The starting design is an antibody Fv set against a bacterial polymer-forming cytoskeletal protein, with its CDR-H3 loop running alongside one of the target's strands.

Target sequence: MSDLNGNWDIRLEFLRGKARHSAQLELEGEDLKGRYRSQYGEQEVHGRVQGNVVEMRVGIHYQACGCSYGFRGKVEGDVIRGEVNMGEYWTGSWEARKVS

Starting design: VH: QVQLVESGGGVVRPGRSLRLSCAASGFTSSDALENWVRQAPGKGLEWVAYIKSSLGVKYYRDSVKGRFTISRDDSKNTLYLQMNSLRTEDTAVYYCARDDLDYDVAENKDYVEDVWGLGTTVTVSS VL: DIVMTQSPLSLSVTPGEPASISCRSSQSALDFLGKPSLDWYLQKPGHSPQLLIYLASLRASGVPDRFSGSGSGTEYTLKISRVEAEDVGVYYCMQFKRPLTTFGQGTKLEIK

In silico complex, binder last:
Amino acid sequence: MSDLNGNWDIRLEFLRGKARHSAQLELEGEDLKGRYRSQYGEQEVHGRVQGNVVEMRVGIHYQACGCSYGFRGKVEGDVIRGEVNMGEYWTGSWEARKVS
Amino acid sequence: QVQLVESGGGVVRPGRSLRLSCAASGFTSSDALENWVRQAPGKGLEWVAYIKSSLGVKYYRDSVKGRFTISRDDSKNTLYLQMNSLRTEDTAVYYCARDDLDYDVAENKDYVEDVWGLGTTVTVSS
Amino acid sequence: DIVMTQSPLSLSVTPGEPASISCRSSQSALDFLGKPSLDWYLQKPGHSPQLLIYLASLRASGVPDRFSGSGSGTEYTLKISRVEAEDVGVYYCMQFKRPLTTFGQGTKLEIK
């Protein structure tokens, strides 16, 4: 089981566009918590880990719009890869790489 | 420096098939949104289809759905449009276009790459 | 289908004077990040289209600052502060909100 505690670089890919974000993750049992950084500031991470499957949610606030990013991915070493759901009609991919 | 070159256009009768190719030079990335856009003689631009290979998605305008297939061969850095059951209303110049929009928290700016080919002409007539 | 409606469809301008082109969409062009996923293209006679403005208001590389874009939601405007002879061509707005991409019908700009 890879140690999920630490700092992660996150790449997001959408149908039109990409983003680079980061997160500090803390795992306590199966409960995943942390802080997520984007171009819109810093948000709390709320998630769970079962086996090698990570699920986490991050609230993104941009102009009066409160949107929740739903991440689901699989851990393979120091990398997590999966899909991110970003509201109504958008699904993208994400890849996180552990930095420290 | 990215260049896109379309080929495979021609004159065909209704009901026939053509395959258009769009060869890219100067990069090999599959993470861009790649499009076919057409323009009938004397008319405006009309989006036809796109593919985003990194996400495994393809989408088509309704009028070509089921007849046209967009695909990519990464080993040849080439985008394709297979056009089956061609109709006279498919007559147009077909452009390929590459579109990418990127965010970077550290740079605090969006970035876009936009490249179009010169077009290839498809004429469907009896 | 998502409909993009441009106005006017044809525009004749004296060199040095301003021009304004509007684009209305049948649905909001704001994406899931609240950014307006609306672009403006120019197709000069005999050429393929070129990007002028992306995200409603950002100029693409090499585009003169006399071009500006504005708007939000369903209404968008392209302005040229001082029209030059090289600006002749057809201007298209384009939006990408759902998995589909839609162009407006185009606005032909001519020199008077």

Numbering is sequential along each chain; binder residues are marked VH or VL, and all others belong to the target. VH Asp99, Asp100 and Asp104 form salt bridges with the target's Arg16, Lys18 and Arg20, respectively, while CDR-H2 covers Glu13 and Leu15, and VL Phe96 lies against Leu15 and Arg16. All structures and outcomes here are computed, and none has been confirmed by experiment. Each candidate is compared with the reference, the best design so far.

What does VL R98D, a charge reversal in CDR-L3, do? The ranking stays about level. VL Arg98 has no consistent partner, whereas aspartate touches Leu15 and hydrogen-bonds to Trp90. These contacts bring no clear advantage, and the replacement is set aside.

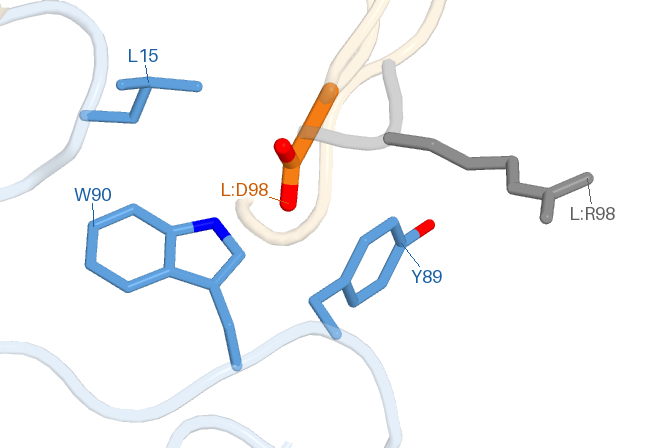
VL R98D, with the old side chain gray, the new one orange, and target Leu15, Tyr89 and Trp90 blue. In every panel, a dashed line is a polar contact in that particular model; the text counts only contacts that most of the models share.

How does VH L101Y fare in CDR-H3? It ranks about the same, so leucine stays. Tyrosine still rests on Arg16 and adds a hydrogen bond to it, but the backbone bond to Gly17 disappears, perhaps making an even trade.

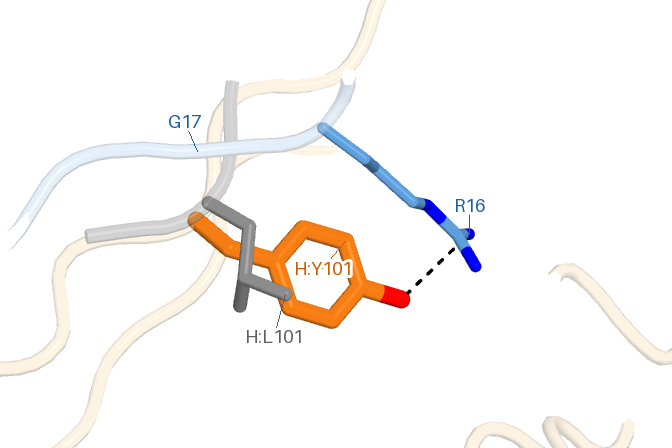
VH L101Y beside target Arg16 and Gly17.

What follows from VH K52P in CDR-H2? The candidate is a poorer predicted binder and is dropped. VH Lys52 forms a salt bridge with Glu13 and hydrogen-bonds to the backbone of Phe14 and Leu15. Proline can do neither, a likely cause, although its own placement is too uncertain to describe.

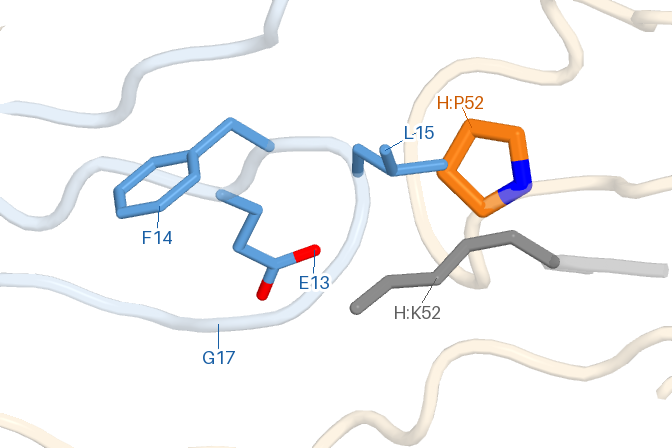
VH K52P with target Glu13, Phe14, Leu15 and Gly17.

Does adding a hydroxyl through VL F96Y matter? The rank hardly moves, and the reference stands. In CDR-L3, phenylalanine touches Leu15 and Arg16; tyrosine keeps only Arg16, while VL Leu30 picks up Cys65.

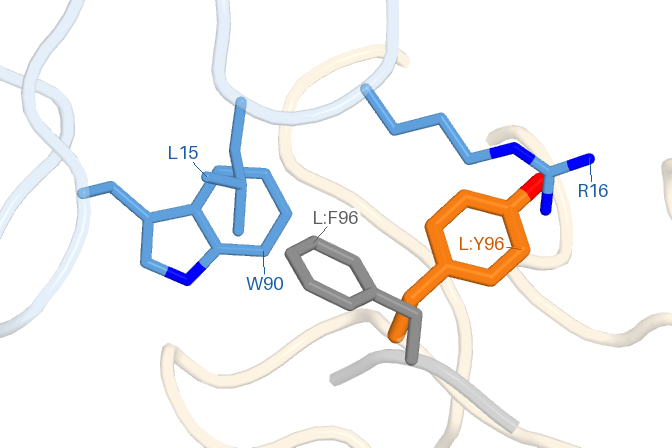
VL F96Y near target Leu15, Arg16 and Trp90.

What about VH L101H? There is no clear predicted gain or loss, and leucine remains. Histidine preserves the packing on Arg16 and the backbone bond to Lys18, though not that to Gly17. Leucine, tyrosine and histidine all share the preserved contacts, which may explain this position's tolerance.

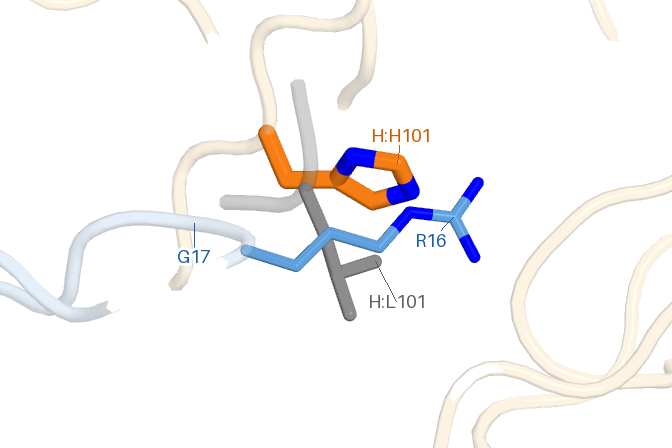
VH L101H beside target Arg16 and Gly17.

How do VH V105S and VL L30P perform together? The pair ranks higher and becomes the reference. In CDR-H3, valine lies against His21, Ser38 and Gln39; serine gives up His21 but hydrogen-bonds to the Arg20 backbone through both its side chain and main chain. In CDR-L1, neither VL Leu30 nor its proline replacement makes a consistent contact, and VL Phe32 leaves Tyr69 and Met86. Longer strand pairing may help, but neither replacement can be credited alone.

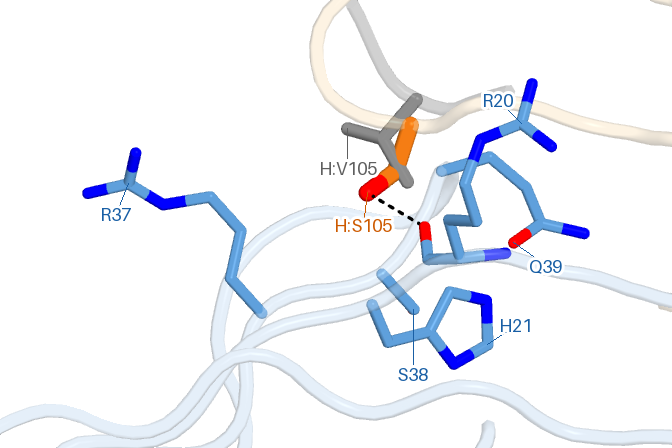
VH V105S with target Arg20, His21, Ser38 and Gln39.

What comes of combining VH S54G with VL R98Y? The candidate roughly ties with the reference and is not kept. Glycine removes a CDR-H2 hydrogen bond to Glu13. Tyrosine retains the Leu15 contact that VL Arg98 now makes and reaches Trp90, which VL Phe96 releases. The effects could cancel, or each could be small.

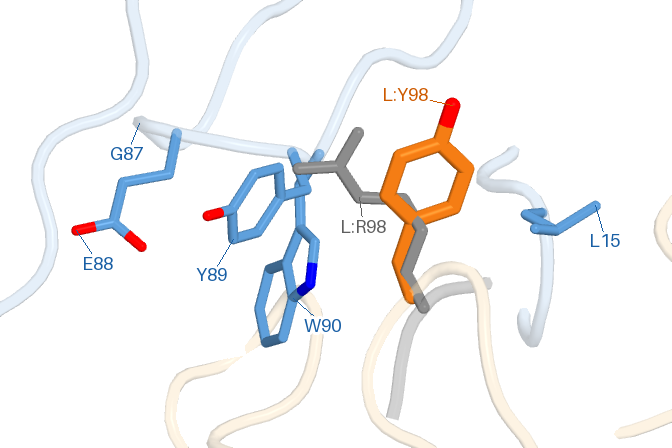
VL R98Y near target Leu15, Tyr89 and Trp90.

Where does VH L55I plus VL L33R land? It ranks lower, and both are discarded. Isoleucine in CDR-H2 touches Leu15 just as leucine does. In CDR-L1, arginine exchanges leucine's contact with Tyr69 for packing and a backbone hydrogen bond at Tyr40. A charge may be awkward among these aromatic rings, but either replacement could be responsible.

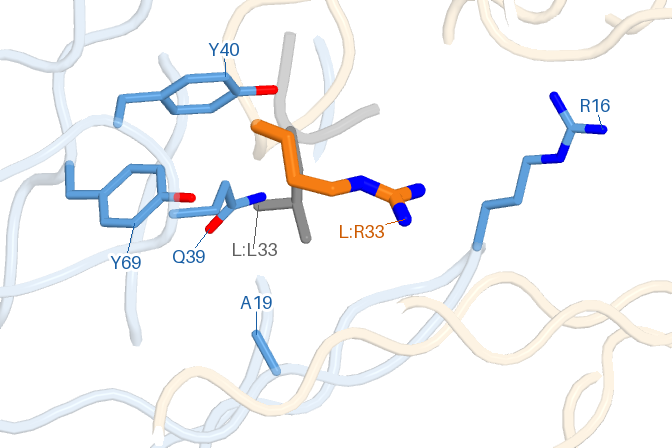
VL L33R with target Gln39, Tyr40 and Tyr69.

What is the effect of VH N108F in CDR-H3? Predicted binding is essentially unchanged, so asparagine stays. It only grazes Gln39, and phenylalanine finds no lasting partner, suggesting a position at the fringe of the interface.

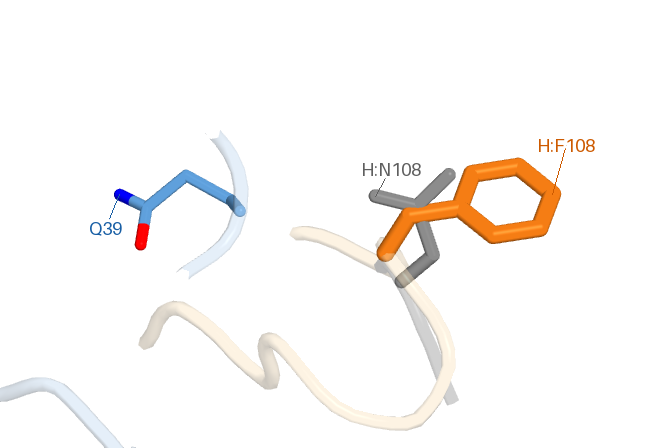
VH N108F beside target Gln39.

How does VH S105L compare? It comes out about even and is not adopted. Leucine loses serine's side-chain hydrogen bond and Gln39 contact, but keeps the main-chain bond to Arg20 and lies against His21, Arg37 and Ser38. Packing may make up for the missing polar contact.

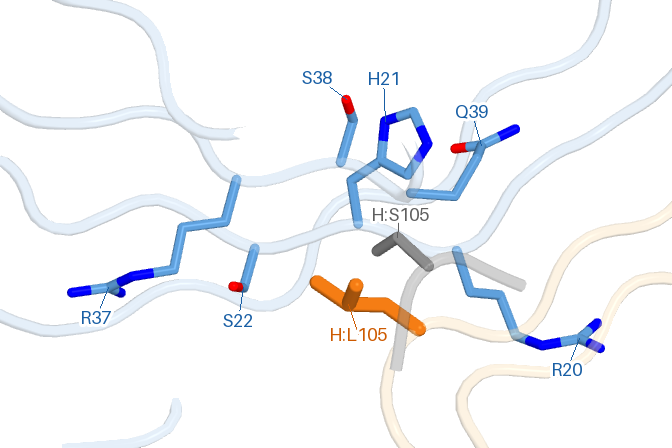
VH S105L with target Arg20, His21, Arg37 and Ser38.

What happens with VH D102Q and VH S105V, both in CDR-H3? They give a predicted gain and are carried forward. Glutamine stays against Lys18 but lacks aspartate's salt bridge to Arg20. Valine, the starting residue, keeps serine's main-chain bond and nestles among Arg20, His21, Arg37 and Ser38, while VH Tyr103 gains His21 and Ser38. The loop may fit more closely, though the contributions cannot be separated.

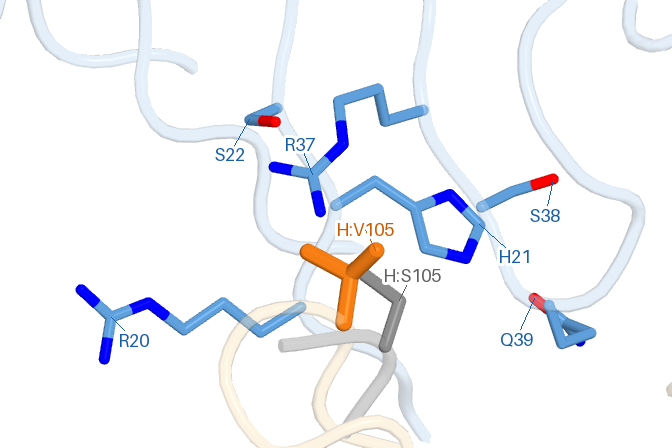
VH S105V among target Arg20, His21, Arg37 and Ser38.

What does VL L33I do to the ranking? The candidate ranks lower, so leucine is retained. In this reference VL Leu33 only brushes Gln39 and Tyr40, whereas isoleucine meets Phe14 and Gln39 and makes a backbone hydrogen bond to Tyr40. These added contacts do not explain the loss.

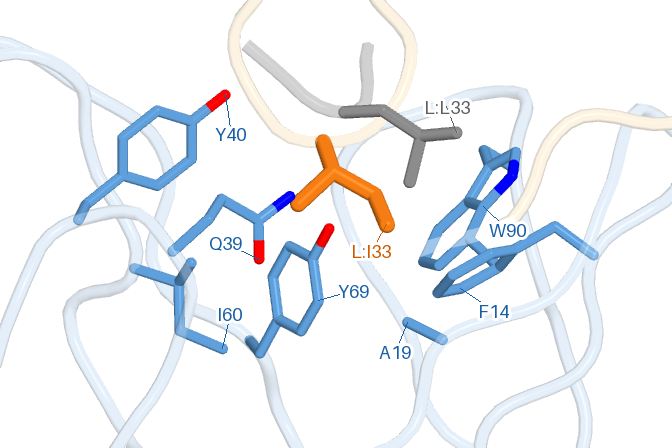
VL L33I near target Phe14, Gln39 and Tyr40.

And VL D31I, in the same loop? The result is a predicted loss, leaving the reference in place. Aspartate lightly touches Trp90; isoleucine instead settles against Cys65 and Cys67, and its neighbors gain contacts with Trp90 and Met86. A hydrophobic residue may draw CDR-L1 into a less suitable arrangement.

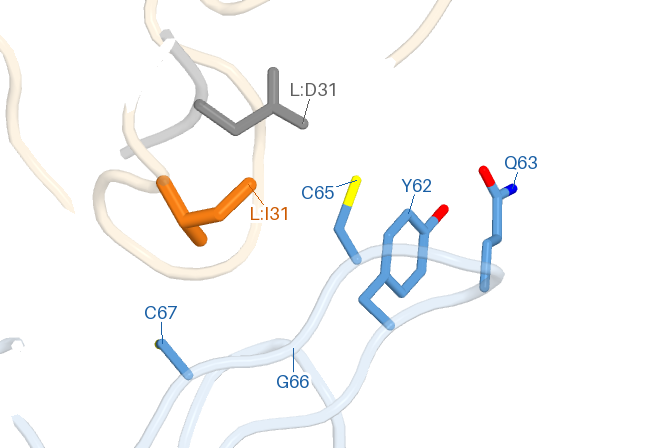
VL D31I with target Tyr62, Cys65 and Cys67.

How does VL R98D fare on the present reference? It makes a better predicted binder and is kept. Arginine here rests on Tyr89, while aspartate touches Leu15, and VL Leu33 gains Gln39. No new salt bridge accounts for the result. Since the same replacement is neutral in the starting design, its value seems to depend on the surrounding sequence.

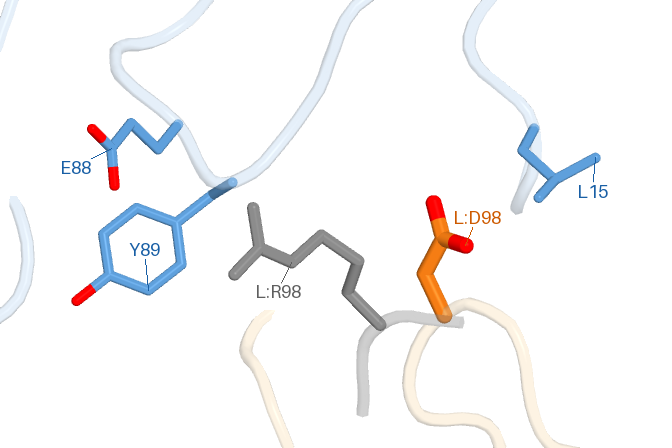
VL R98D near target Leu15, Glu88 and Tyr89.

What does VH Q102E change? The candidate ranks higher and takes over as the reference. Glutamate keeps glutamine's contact with Lys18, lies along Arg20, and forms salt bridges with Arg11 and Arg20. The side chains are nearly the same size, so charge complementarity with this basic patch is the likely reason.

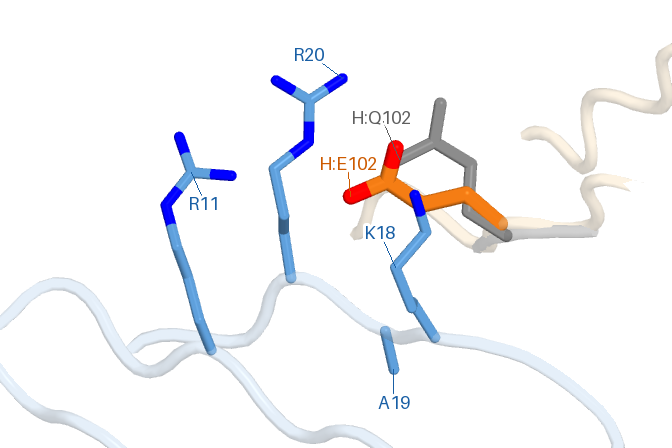
VH Q102E with target Arg11, Lys18 and Arg20.

What results from VH K52R together with VL S37I? The rank is much the same, and neither is retained. Arginine reproduces lysine's bonds to Glu13, Phe14 and Leu15 but approaches the like-charged Lys18. In CDR-L1, isoleucine swaps serine's hydrogen bond to Arg16 for packing. Elsewhere, backbone bonds form to Arg16 and Lys18 while VH Glu102 loses Arg20, so the changes may balance.

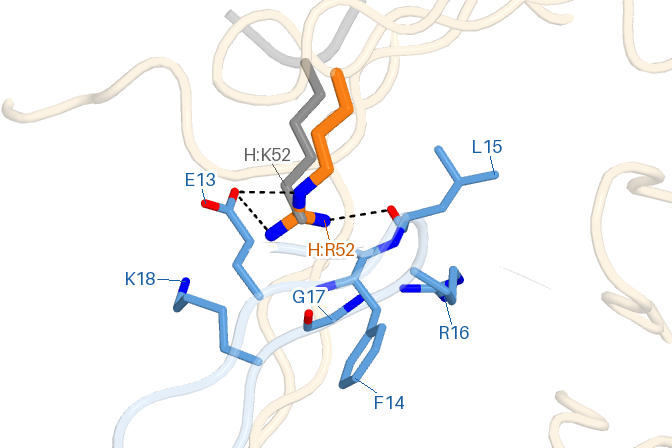
VH K52R with target Glu13, Phe14, Leu15 and Lys18.

How does VH V105Y turn out? It is a far poorer predicted binder, and valine stays. Tyrosine keeps the backbone bond to Arg20 but touches Ser22 in place of Ser38, and VH Glu102 loses its packing and salt bridge with Arg20. Serine, valine and leucine are all accommodated here, so the ring is probably too bulky.

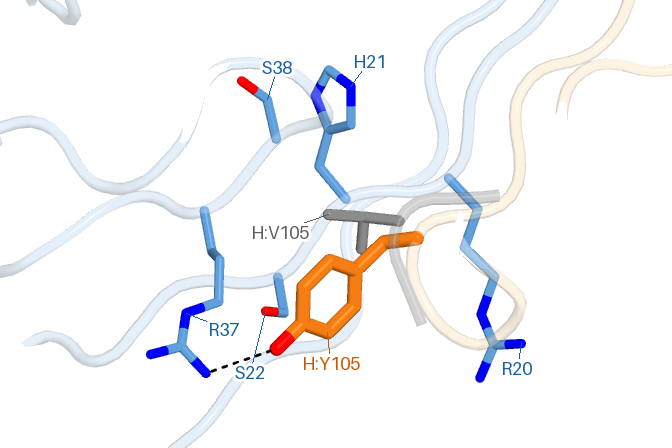
VH V105Y among target Arg20, His21, Ser22, Arg37 and Ser38.

The best design overall is the candidate that introduces VH Q102E, and it ranks far higher than the start. Its net replacements are VH D102E, VL L30P and VL R98D, with VH position 105 back at valine.

Final design: VH: QVQLVESGGGVVRPGRSLRLSCAASGFTSSDALENWVRQAPGKGLEWVAYIKSSLGVKYYRDSVKGRFTISRDDSKNTLYLQMNSLRTEDTAVYYCARDDLEYDVAENKDYVEDVWGLGTTVTVSS VL: DIVMTQSPLSLSVTPGEPASISCRSSQSAPDFLGKPSLDWYLQKPGHSPQLLIYLASLRASGVPDRFSGSGSGTEYTLKISRVEAEDVGVYYCMQFKDPLTTFGQGTKLEIK

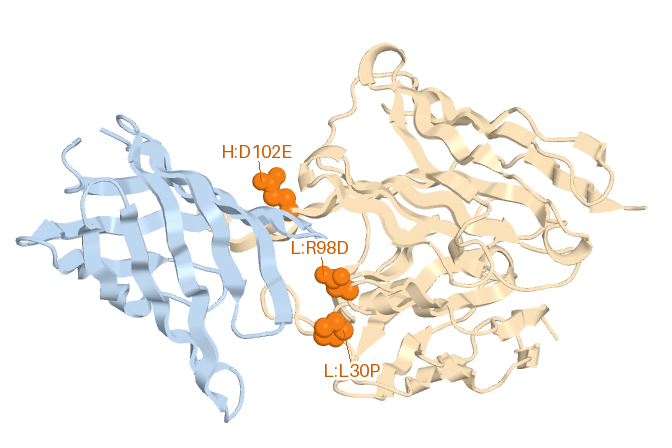
The final complex, with the target pale blue, the binder pale orange, and side chains that differ from the start as orange spheres.

The predictions favor a binder that pairs its CDR-H3 backbone with the target strand at Lys18 and Arg20 and meets the basic side chains there with acids. In the confidently modelled final interface, VH Glu102 reaches Arg11 and Arg20, VH Asp104 also meets Arg20, VH Asp31 and Asp100 engage Lys18, and VH Asp99 and VL Asp39 hold Arg16. Target Glu13 calls for a positive hydrogen-bond donor at VH 52, while the aromatic VL Phe32 and Phe96 cover the stretch from Phe14 to Arg16.

The predictions also favor a modest side chain such as valine at VH 105, leucine at VL 33, aspartate at VL 31 and, in the later background, aspartate at VL 98. VL Pro30 rests on Trp90, but its separate worth is untested. VH 101 and VH 108 tolerate the alternatives tried. The choices to avoid are proline at VH 52, tyrosine at VH 105, isoleucine at VL 31 or VL 33, and the pairing of VH L55I with VL L33R.